The target, a DUF393 domain-containing protein from Gammaproteobacteria: MDKKKLFYDGACPLCNAEVSQLKKHADDNLEFINVHDMCVAESQIKALLRELHYENANGDVLKGLDANVAAWQHTRWGILWEWLRWPVIKPVADSIYNAWADRRFKRLYPDR

The starting antibody Fv, numbered sequentially along each chain: VH: EVQLVESGGGLVQPKGSLKLSCAASGFTLTFLYQNWVRQAPGKGLEWVARILPKDDDYVTYYADSVKDRFTISRDDSQSMLYLQMNNLKTEDTAMYYCVRNDSAYWGQGTSVTVSS VL: DIQMTQSPASLSASVGETVTITCRASGNAGIFVAWFQQKQGKSPQLLVYNANNLKDGVPSRFSGSGSGTQYSLKINSLQPEDFGSYYCQHIGDTTDTFGGGTKLEIK

Modelled complex:
């Protein structure tokens, strides 16, 4: 049976700190894939480095903060993250996350 | 464990048709592009075709040597990759490999011989 | 499309020697170059990805280097199992291209 997959930026210190905590506390159904270890074309690497990607067992892909929240559902603290998906909060939380992710990407990969 | 198994090769006459299949197991294909690569007997590797994932509208690319004769397709629900080969020529004789680039997994290959 | 010119086409070397295989790209290939080993009658096996990253399980005597248009695969202290064919690959956004290959033979 295929595991759910979290694609993360292994060169990002904050991303690695979070993934380290997920690795310690997540169940056995979540596989962690460092984007920098993938042998794929530049456009696909660039897309995967811009934001977090989570693939469920059905092959559906969640991105950005949705992917982050989905990854934490594999831990006992998943409910603490669900409020970010409430209808009034979701647009604001997504905007804040996306702004941070864009600035992070430009800072880490200025020529891309 | 990741496995790629090609099938559908064989002997075919010039101008004939053949459809190759590649069955994938141990991973999800919906997120990744996939390729066919071939190798003529005693020759080097030649990229043949690529199909992009659903998120990129299943766009396809072909080597000039096979354009308009070969069609790559995929069925993500069954984890299958296909190569429909039409109007075959003797220079299409080769071992055909199914390739997933993200971990550089190659199948064992399926042999196609185009001969009168 | 970026073309990969691989040299030499064949190479004879003794066990214990160090050899270098090169690929020249017709344009800037960046880090998107991989190296493969193919033994007679077998499928190619990945050695190096992203120009200089060694795949897990590949002996440390293999190393990749290069950027821009010049790329190399170095094999230190050749072993009997290292003889076979080697290919470089550029992984493009729409197409892939392979070098012409290098046949590495004993002695």
């Amino acid at each position: 049976m295929d595991k759910k997959k979290l694609f993360y930026d292994g060169a990002c210190p904050l991303c690695n700190a979070e993934v380290s905590q997920l690795k310690k506390h997540a169940d056995d159904n979540l596989e962690f894939i460092n984007v920098h270890d993938m042998c794929v074309a530049e456009s696909q690497i660039k897309a995967l480095l811009r934001e977090l990607h989570y693939e469920n067992a059905n092959g559906d892909v969640l991105k950005g903060l949705d992917a982050n929240v989905a990854a934490w559902q594999h831990t006992r603290w998943g409910i603490l993250w669900e409020w970010l998906r409430w209808p009034v909060i979701k647009p604001v939380a997504d905007s804040i996350y996306n702004a941070w992710a864009d600035r992070r990407f430009k800072r880490l990969y200025p020529d891309r | 464990e990741v496995q790629l198994v090609e099938s559908g090769g064989g002997l075919v006459q010039p101008k004939g048709s053949l459809k190759l299949s590649c069955a994938a197991s141990g991973f999800t294909l919906t997120f990744l592009y996939q390729n066919w690569v071939r190798q003529a007997p005693g020759k080097g590797l030649e990229w043949v075709a690529r199909i992009l994932p659903k998120d990129d509208d299943y766009v396809t690319y072909y080597a000039d040597s096979v354009k308009d004769r070969f069609t790559i397709s995929r069925d993500d629900s069954q984890s299958m990759l296909y190569l429909q080969m039409n109007n075959l020529k003797t220079e299409d004789t080769a071992m055909y490999y199914c390739v997933r680039n993200d971990s550089a997994y190659w199948g064992q290959g399926t042999s196609v011989t185009v001969s009168s | 499309d970026i073309q990969m010119t691989q040299s030499p086409a064949s190479l004879s070397a003794s066990v214990g020697e160090t050899v270098t295989i090169t690929c020249r790209a017709s344009g800037n290939a960046g880090i998107f170059v991989a190296w493969f080993q193919q033994k007679q009658g077998k499928s190619p096996q990945l050695l190096v990805y992203n120009a200089n990253n060694l795949k897990d399980g590949v002996p440390s005597r293999f190393s990749g280097s290069g950027s821009g248009t010049q790329y190399s695969l170095k094999i230190n202290s050749l072993q009997p199992e290292d003889f076979g064919s080697y290919y470089c690959q550029h992984i493009g956004d729409t197409t892939d291209t392979f070098g012409g290959g290098t046949k590495l033979e004993i002695k």

The site has two parts. Target residues H36 to Q44 include a hydrophobic run, M38 to A41, flanked by acidic D37 and E42. Nearby strands present target F7, E55 and V61 to the first heavy-chain loop. All structures and effects on binding here are computer predictions, not laboratory measurements. Each trial mutates the parent sequence, meaning the best design so far.

Q: Heavy-chain R50 grazes target A41, and light-chain N53 grazes target H36. What comes of R to P at position 50 and N to E at position 53?

A: The pair ranks worse, and the complex cannot be modelled reliably. Proline may distort the backbone, or glutamate may be repelled by target D37.

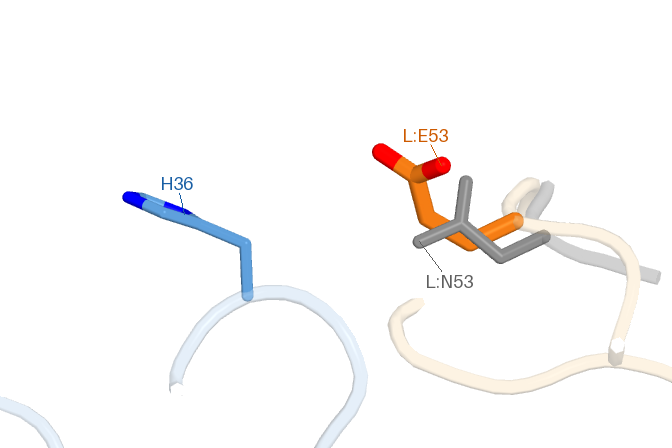
Light-chain N to E at position 53 near target H36, with the old side chain gray, the new one orange and the target blue. Here and below, any dashes link polar atoms that lie close in one sampled model; some don't hold up in repeat predictions, and the text doesn't count them.

Q: Heavy-chain T30 hydrogen-bonds to target E55 and G59, and light-chain D93 to target S43 and the E42 backbone. What about T to S at position 30 with D to G at position 93?

A: This scores below the parent sequence, with no dependable pose. Glycine removes a charge clash with target E42, but probably sacrifices the aspartate's hydrogen bonds.

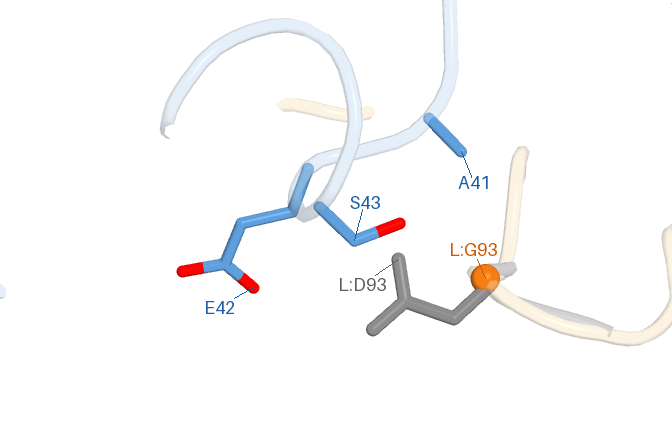
Light-chain D to G at position 93, overlaid on the earlier pose beside target A41, E42 and S43.

Q: Heavy-chain N101 skims target C39 and V40. How does N to E at position 101 fare alongside light-chain D to E at position 93, next to target S43?

A: It ranks far worse, and its placement is uncertain. A new charge beside hydrophobic residues could be costly, as could lengthening the light-chain acid.

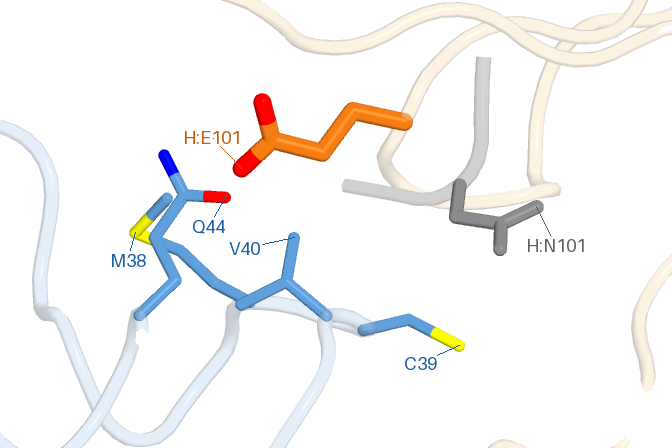
Heavy-chain N to E at position 101, overlaid on the earlier pose near target C39 and V40.

Q: Heavy-chain L32 brushes target M38 and Q44, while light-chain D93 lies near target E42. What follows from L to H at position 32 and D to R at position 93?

A: Together they are predicted to be very damaging. Arginine might seem to complement target E42, but there is no reliable pose to explain the result.

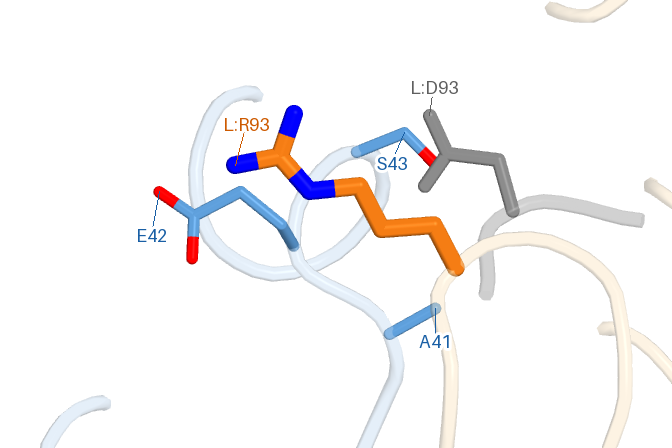
Light-chain D to R at position 93 beside target A41, E42 and S43.

Q: Light-chain F32 rests against target A41 and E42. Light-chain framework residue Y49 hydrogen-bonds to target D37 and contacts C39. What about F to Y at position 32 and Y to G at position 49?

A: This is superior by the score and becomes the parent sequence. Light-chain Y32 keeps the same partners, G49 only grazes target C39, and heavy-chain Y33 loses some of its hold on target V40 and A41. These contacts do not explain the gain.

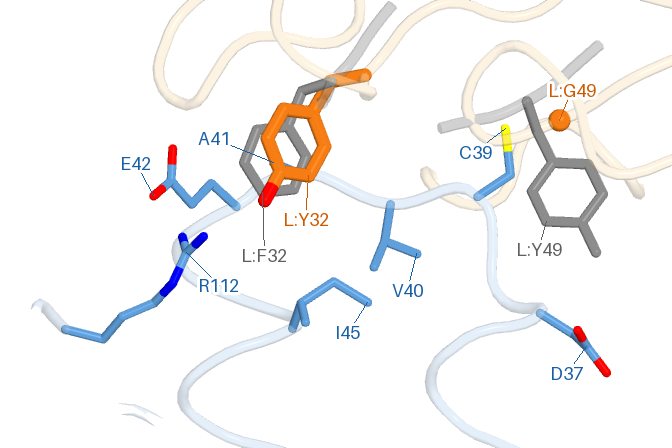
Light-chain F to Y at position 32 and Y to G at position 49, with target D37, C39, A41 and E42.

Q: Heavy-chain L29 and F31 both lean on target F7, with F31 also reaching target L48 and V61. What do L to K at position 29 and F to L at position 31 do?

A: They are predicted to be helpful, and both carry forward. The lysine forms a salt bridge with target D2, lies along N58 and G59, and bonds through its backbone to E55. The new leucine nestles against target F7, H53 and V61. The loop plausibly benefits from adding a charge pair while still covering the hydrophobic patch.

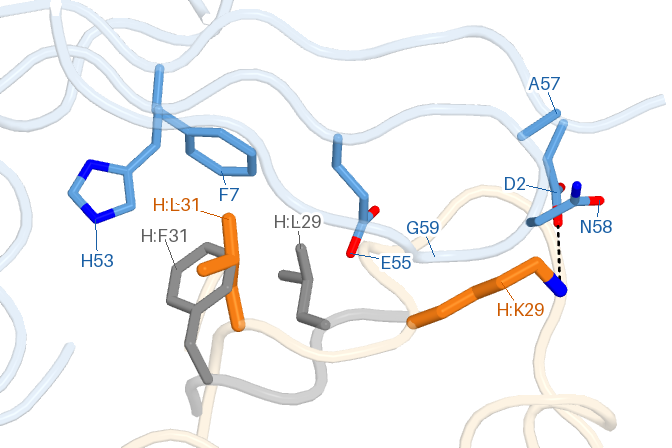
Heavy-chain L to K at position 29 and F to L at position 31, with target D2, F7, H53 and E55.

Q: Heavy-chain F27 skims target K5 and E55, and heavy-chain D56 hydrogen-bonds to target Q44. How about F to Y at position 27 with D to P at position 56?

A: The variant scores far below the parent sequence. Tyrosine meets target K5, but proline gives up the Q44 bond, and heavy-chain K29 loses its links to target D2 and E55. Those polar losses may explain the drop.

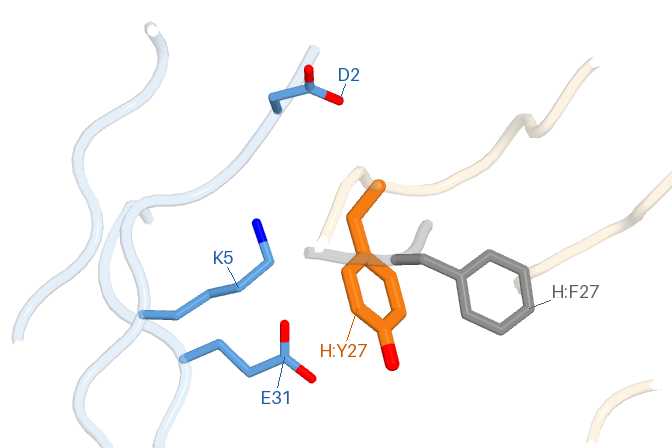
Heavy-chain F to Y at position 27 near target D2 and K5, with the old binder overlaid on the new pose.

Q: Heavy-chain Y33 covers target V40, A41 and Q44, bonding to the A41 backbone. Heavy-chain D102 grazes target M38 to V40. What about Y to W at position 33 and D to N at position 102?

A: This ranks far worse. Asparagine contacts target M38 and V40, while tryptophan leaves V40 and trades the A41 bond for one to Q44. The larger ring may fit poorly.

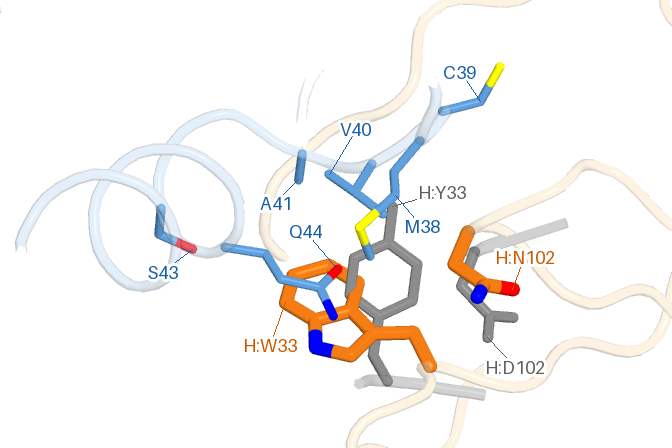
Heavy-chain Y to W at position 33 and D to N at position 102, with target M38, V40, A41 and Q44.

Q: Heavy-chain K29 pairs with target D2, and heavy-chain L31 contacts target F7, H53 and V61. What happens with K to L at position 29 and L to I at position 31?

A: The result is inferior by the score. The restored leucine moves to target K5 and F7, and isoleucine misses H53. Losing the salt bridge likely contributes.

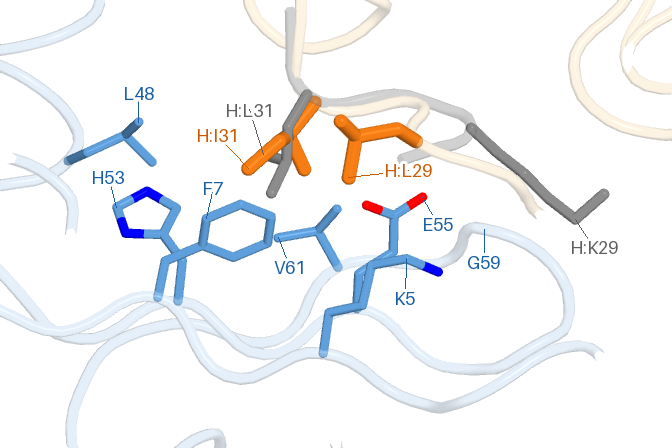
Heavy-chain K to L at position 29 and L to I at position 31, with target K5, F7, H53 and V61.

Q: Heavy-chain D102 and light-chain G49 both make glancing contact around target C39. How do D to Y at position 102 and G to I at position 49 fare?

A: They are predicted to be harmful. Tyrosine reaches target I33 and M38, and isoleucine meets D37 and C39, but the first heavy-chain loop loses packing against target H53, N58 and G59. Added bulk may shift the binder.

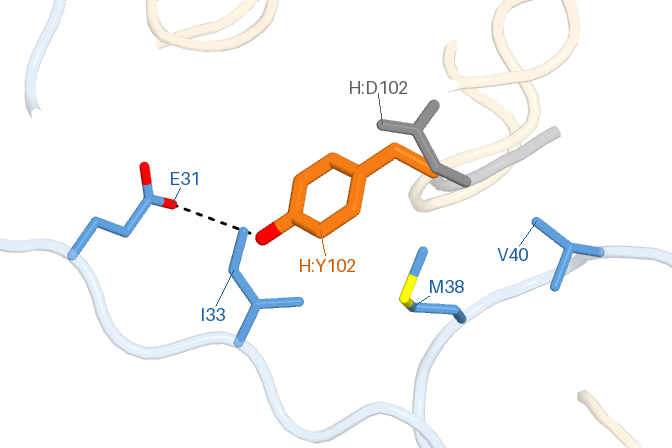
Heavy-chain D to Y at position 102 near target I33, M38 and V40.

Q: Heavy-chain F27 lightly touches target K5 and E55, as heavy-chain D102 does target M38 to V40. What about F to L at position 27 and D to G at position 102?

A: This scores above the parent sequence and replaces it. Neither new residue makes much contact, but heavy-chain S103 gains a backbone-to-backbone hydrogen bond with target C39. Glycine may let that loop settle closer, though neither mutation is tested alone.

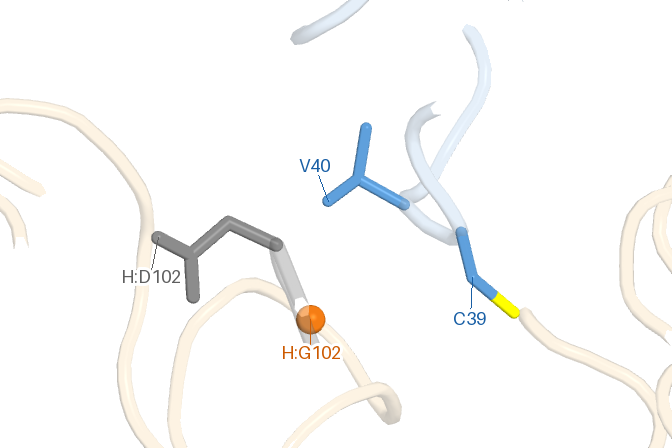
Heavy-chain D to G at position 102 near target C39 and V40, with the old binder overlaid on the new pose.

Q: Heavy-chain K29 bridges to target D2, and heavy-chain Y33 bonds to target A41. What comes of K to L at position 29 with Y to W at position 33?

A: The combination is far inferior by the score. Leucine lies against target K5, F7 and I33, and tryptophan against A41 and Q44. This packing apparently cannot replace the lost salt bridge and hydrogen bonds.

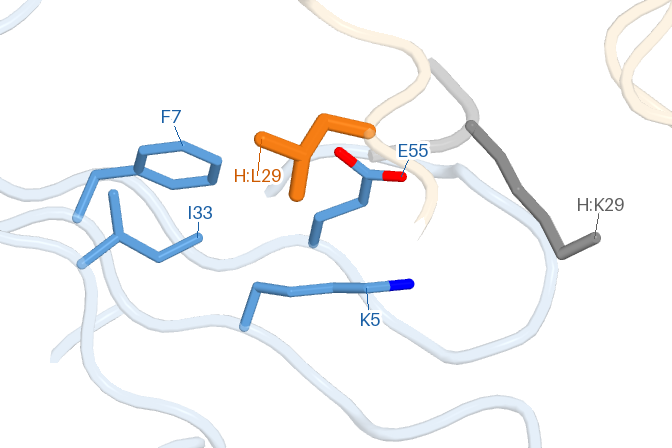
Heavy-chain K to L at position 29 near target K5, F7 and I33, with the old binder overlaid on the new pose.

Q: Light-chain G49 skims target C39, and light-chain D93 bonds to target E42 and S43. How about G to D at position 49 and D to S at position 93?

A: They are predicted to be very harmful. Serine loses those hydrogen bonds, a likely cost. The new aspartate contacts target C39 and may repel nearby D37.

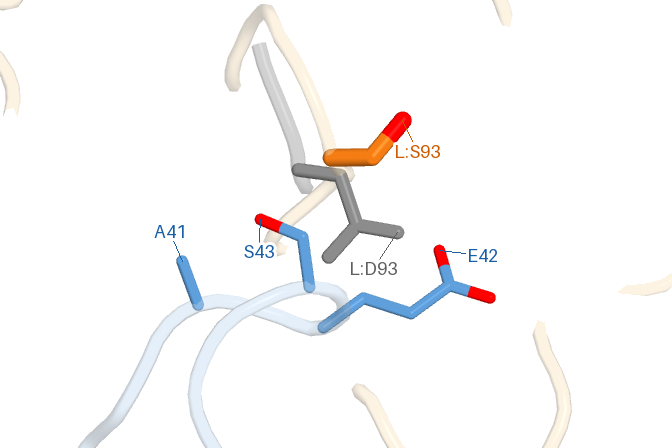
Light-chain D to S at position 93 beside target A41, E42 and S43.

Q: Light-chain Y32 rests on target E42, and light-chain G92 brushes target A41. What do Y to H at position 32 and G to T at position 92 do?

A: They score about level with the parent sequence, which stays. Each keeps its contact, although light-chain I91 slips off target C39 and V40, suggesting some latitude here.

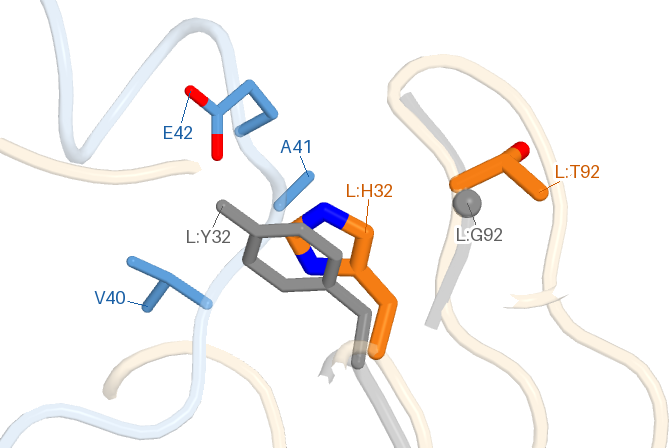
Light-chain Y to H at position 32 and G to T at position 92, with target V40, A41 and E42.

Q: The backbone of heavy-chain G26 bonds to target D2, and light-chain I91 covers target C39 to A41. What about G to Q at position 26 and I to V at position 91?

A: The pair is predicted to be tolerated, ranking about the same, and is not kept. Glutamine retains the bond and adds one to the target M1 backbone, while the shorter valine loses target C39. These effects may be small or may cancel.

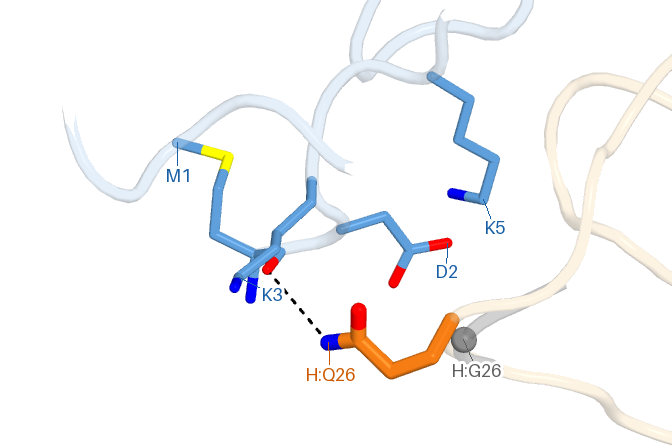
Heavy-chain G to Q at position 26 near target M1 and D2.

Q: Heavy-chain Y33 spans target V40, A41 and Q44, and light-chain N50 bonds to the backbone of target H36 and M38. What follows from Y to S at position 33 and N to Y at position 50?

A: This ranks worse. Serine bonds to target Q44, and the new tyrosine contacts target M38, C39 and I45 and bonds to the V40 backbone. These seem poor substitutes for the original ring packing and backbone bonds.

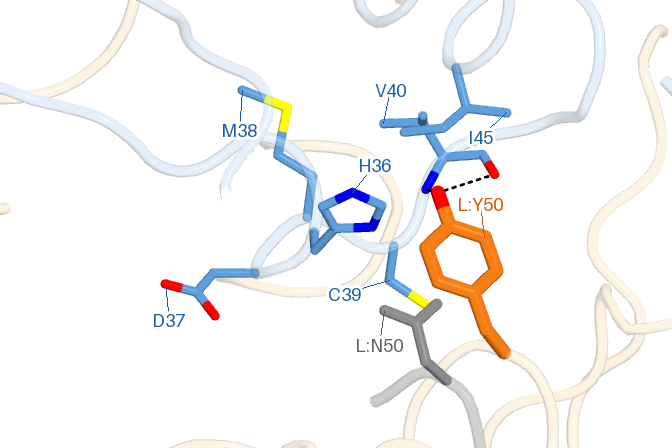
Light-chain N to Y at position 50 among target H36, M38, C39, V40 and I45.

Q: Heavy-chain K29 offers its charge to target D2, and heavy-chain Y33 its hydroxyl to target A41. How do K to N at position 29 and Y to F at position 33 fare?

A: They score far below the parent sequence. Asparagine settles on target F7 without the salt bridge, and phenylalanine keeps the ring contacts without the hydrogen bond. Either loss could be responsible.

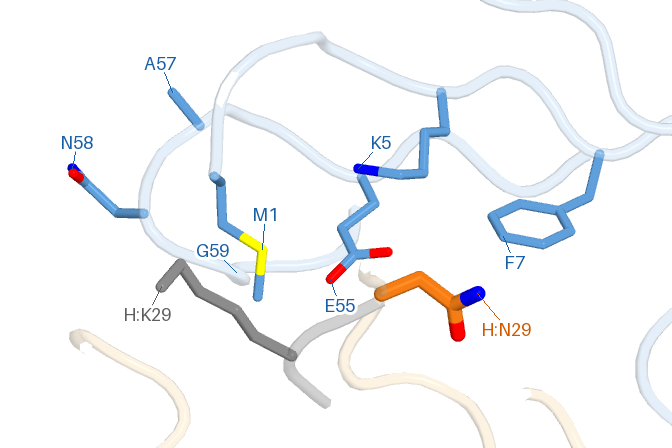
Heavy-chain K to N at position 29 near target F7, E55, N58 and G59.

The best design combines heavy-chain L27, K29, L31 and G102 with light-chain Y32 and G49. It ranks far better than the start, and its interface is predicted with moderate confidence.

Its sequence: VH: EVQLVESGGGLVQPKGSLKLSCAASGLTKTLLYQNWVRQAPGKGLEWVARILPKDDDYVTYYADSVKDRFTISRDDSQSMLYLQMNNLKTEDTAMYYCVRNGSAYWGQGTSVTVSS VL: DIQMTQSPASLSASVGETVTITCRASGNAGIYVAWFQQKQGKSPQLLVGNANNLKDGVPSRFSGSGSGTQYSLKINSLQPEDFGSYYCQHIGDTTDTFGGGTKLEIK

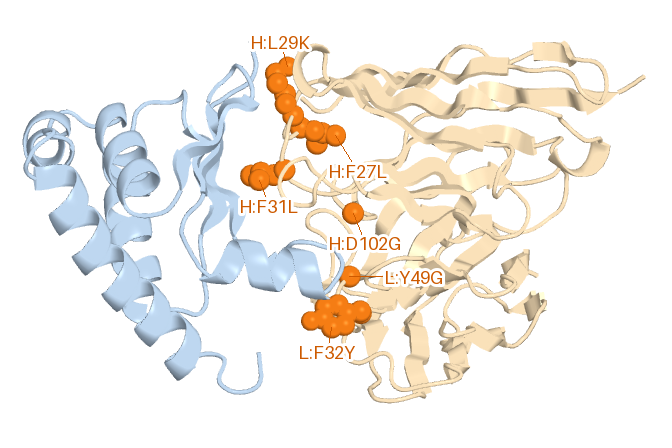
The final complex, with the target pale blue, the binder pale orange and side chains that differ from the start as orange spheres.

Because the mutations come in pairs, preferences at single positions are inferences. On the strand side, the predictions favor a positive heavy-chain K29 reaching target D2, hydrogen-bonding heavy-chain T28 and T30 at target E55, and hydrophobic heavy-chain L31 against target F7, H53 and V61.

Along target H36 to Q44, they favor side chains that bond to the target's backbone: tyrosine at heavy-chain 33, asparagine at light-chain 50 and aspartate at light-chain 93. There is more freedom in the ring at light-chain 32 and the branched hydrophobic residue at light-chain 91. The predictions favor glycine over bulky or acidic residues at heavy-chain 102 and light-chain 49, beside target C39, and they disfavor new prolines in the second heavy-chain loop and trading polar anchors for extra packing.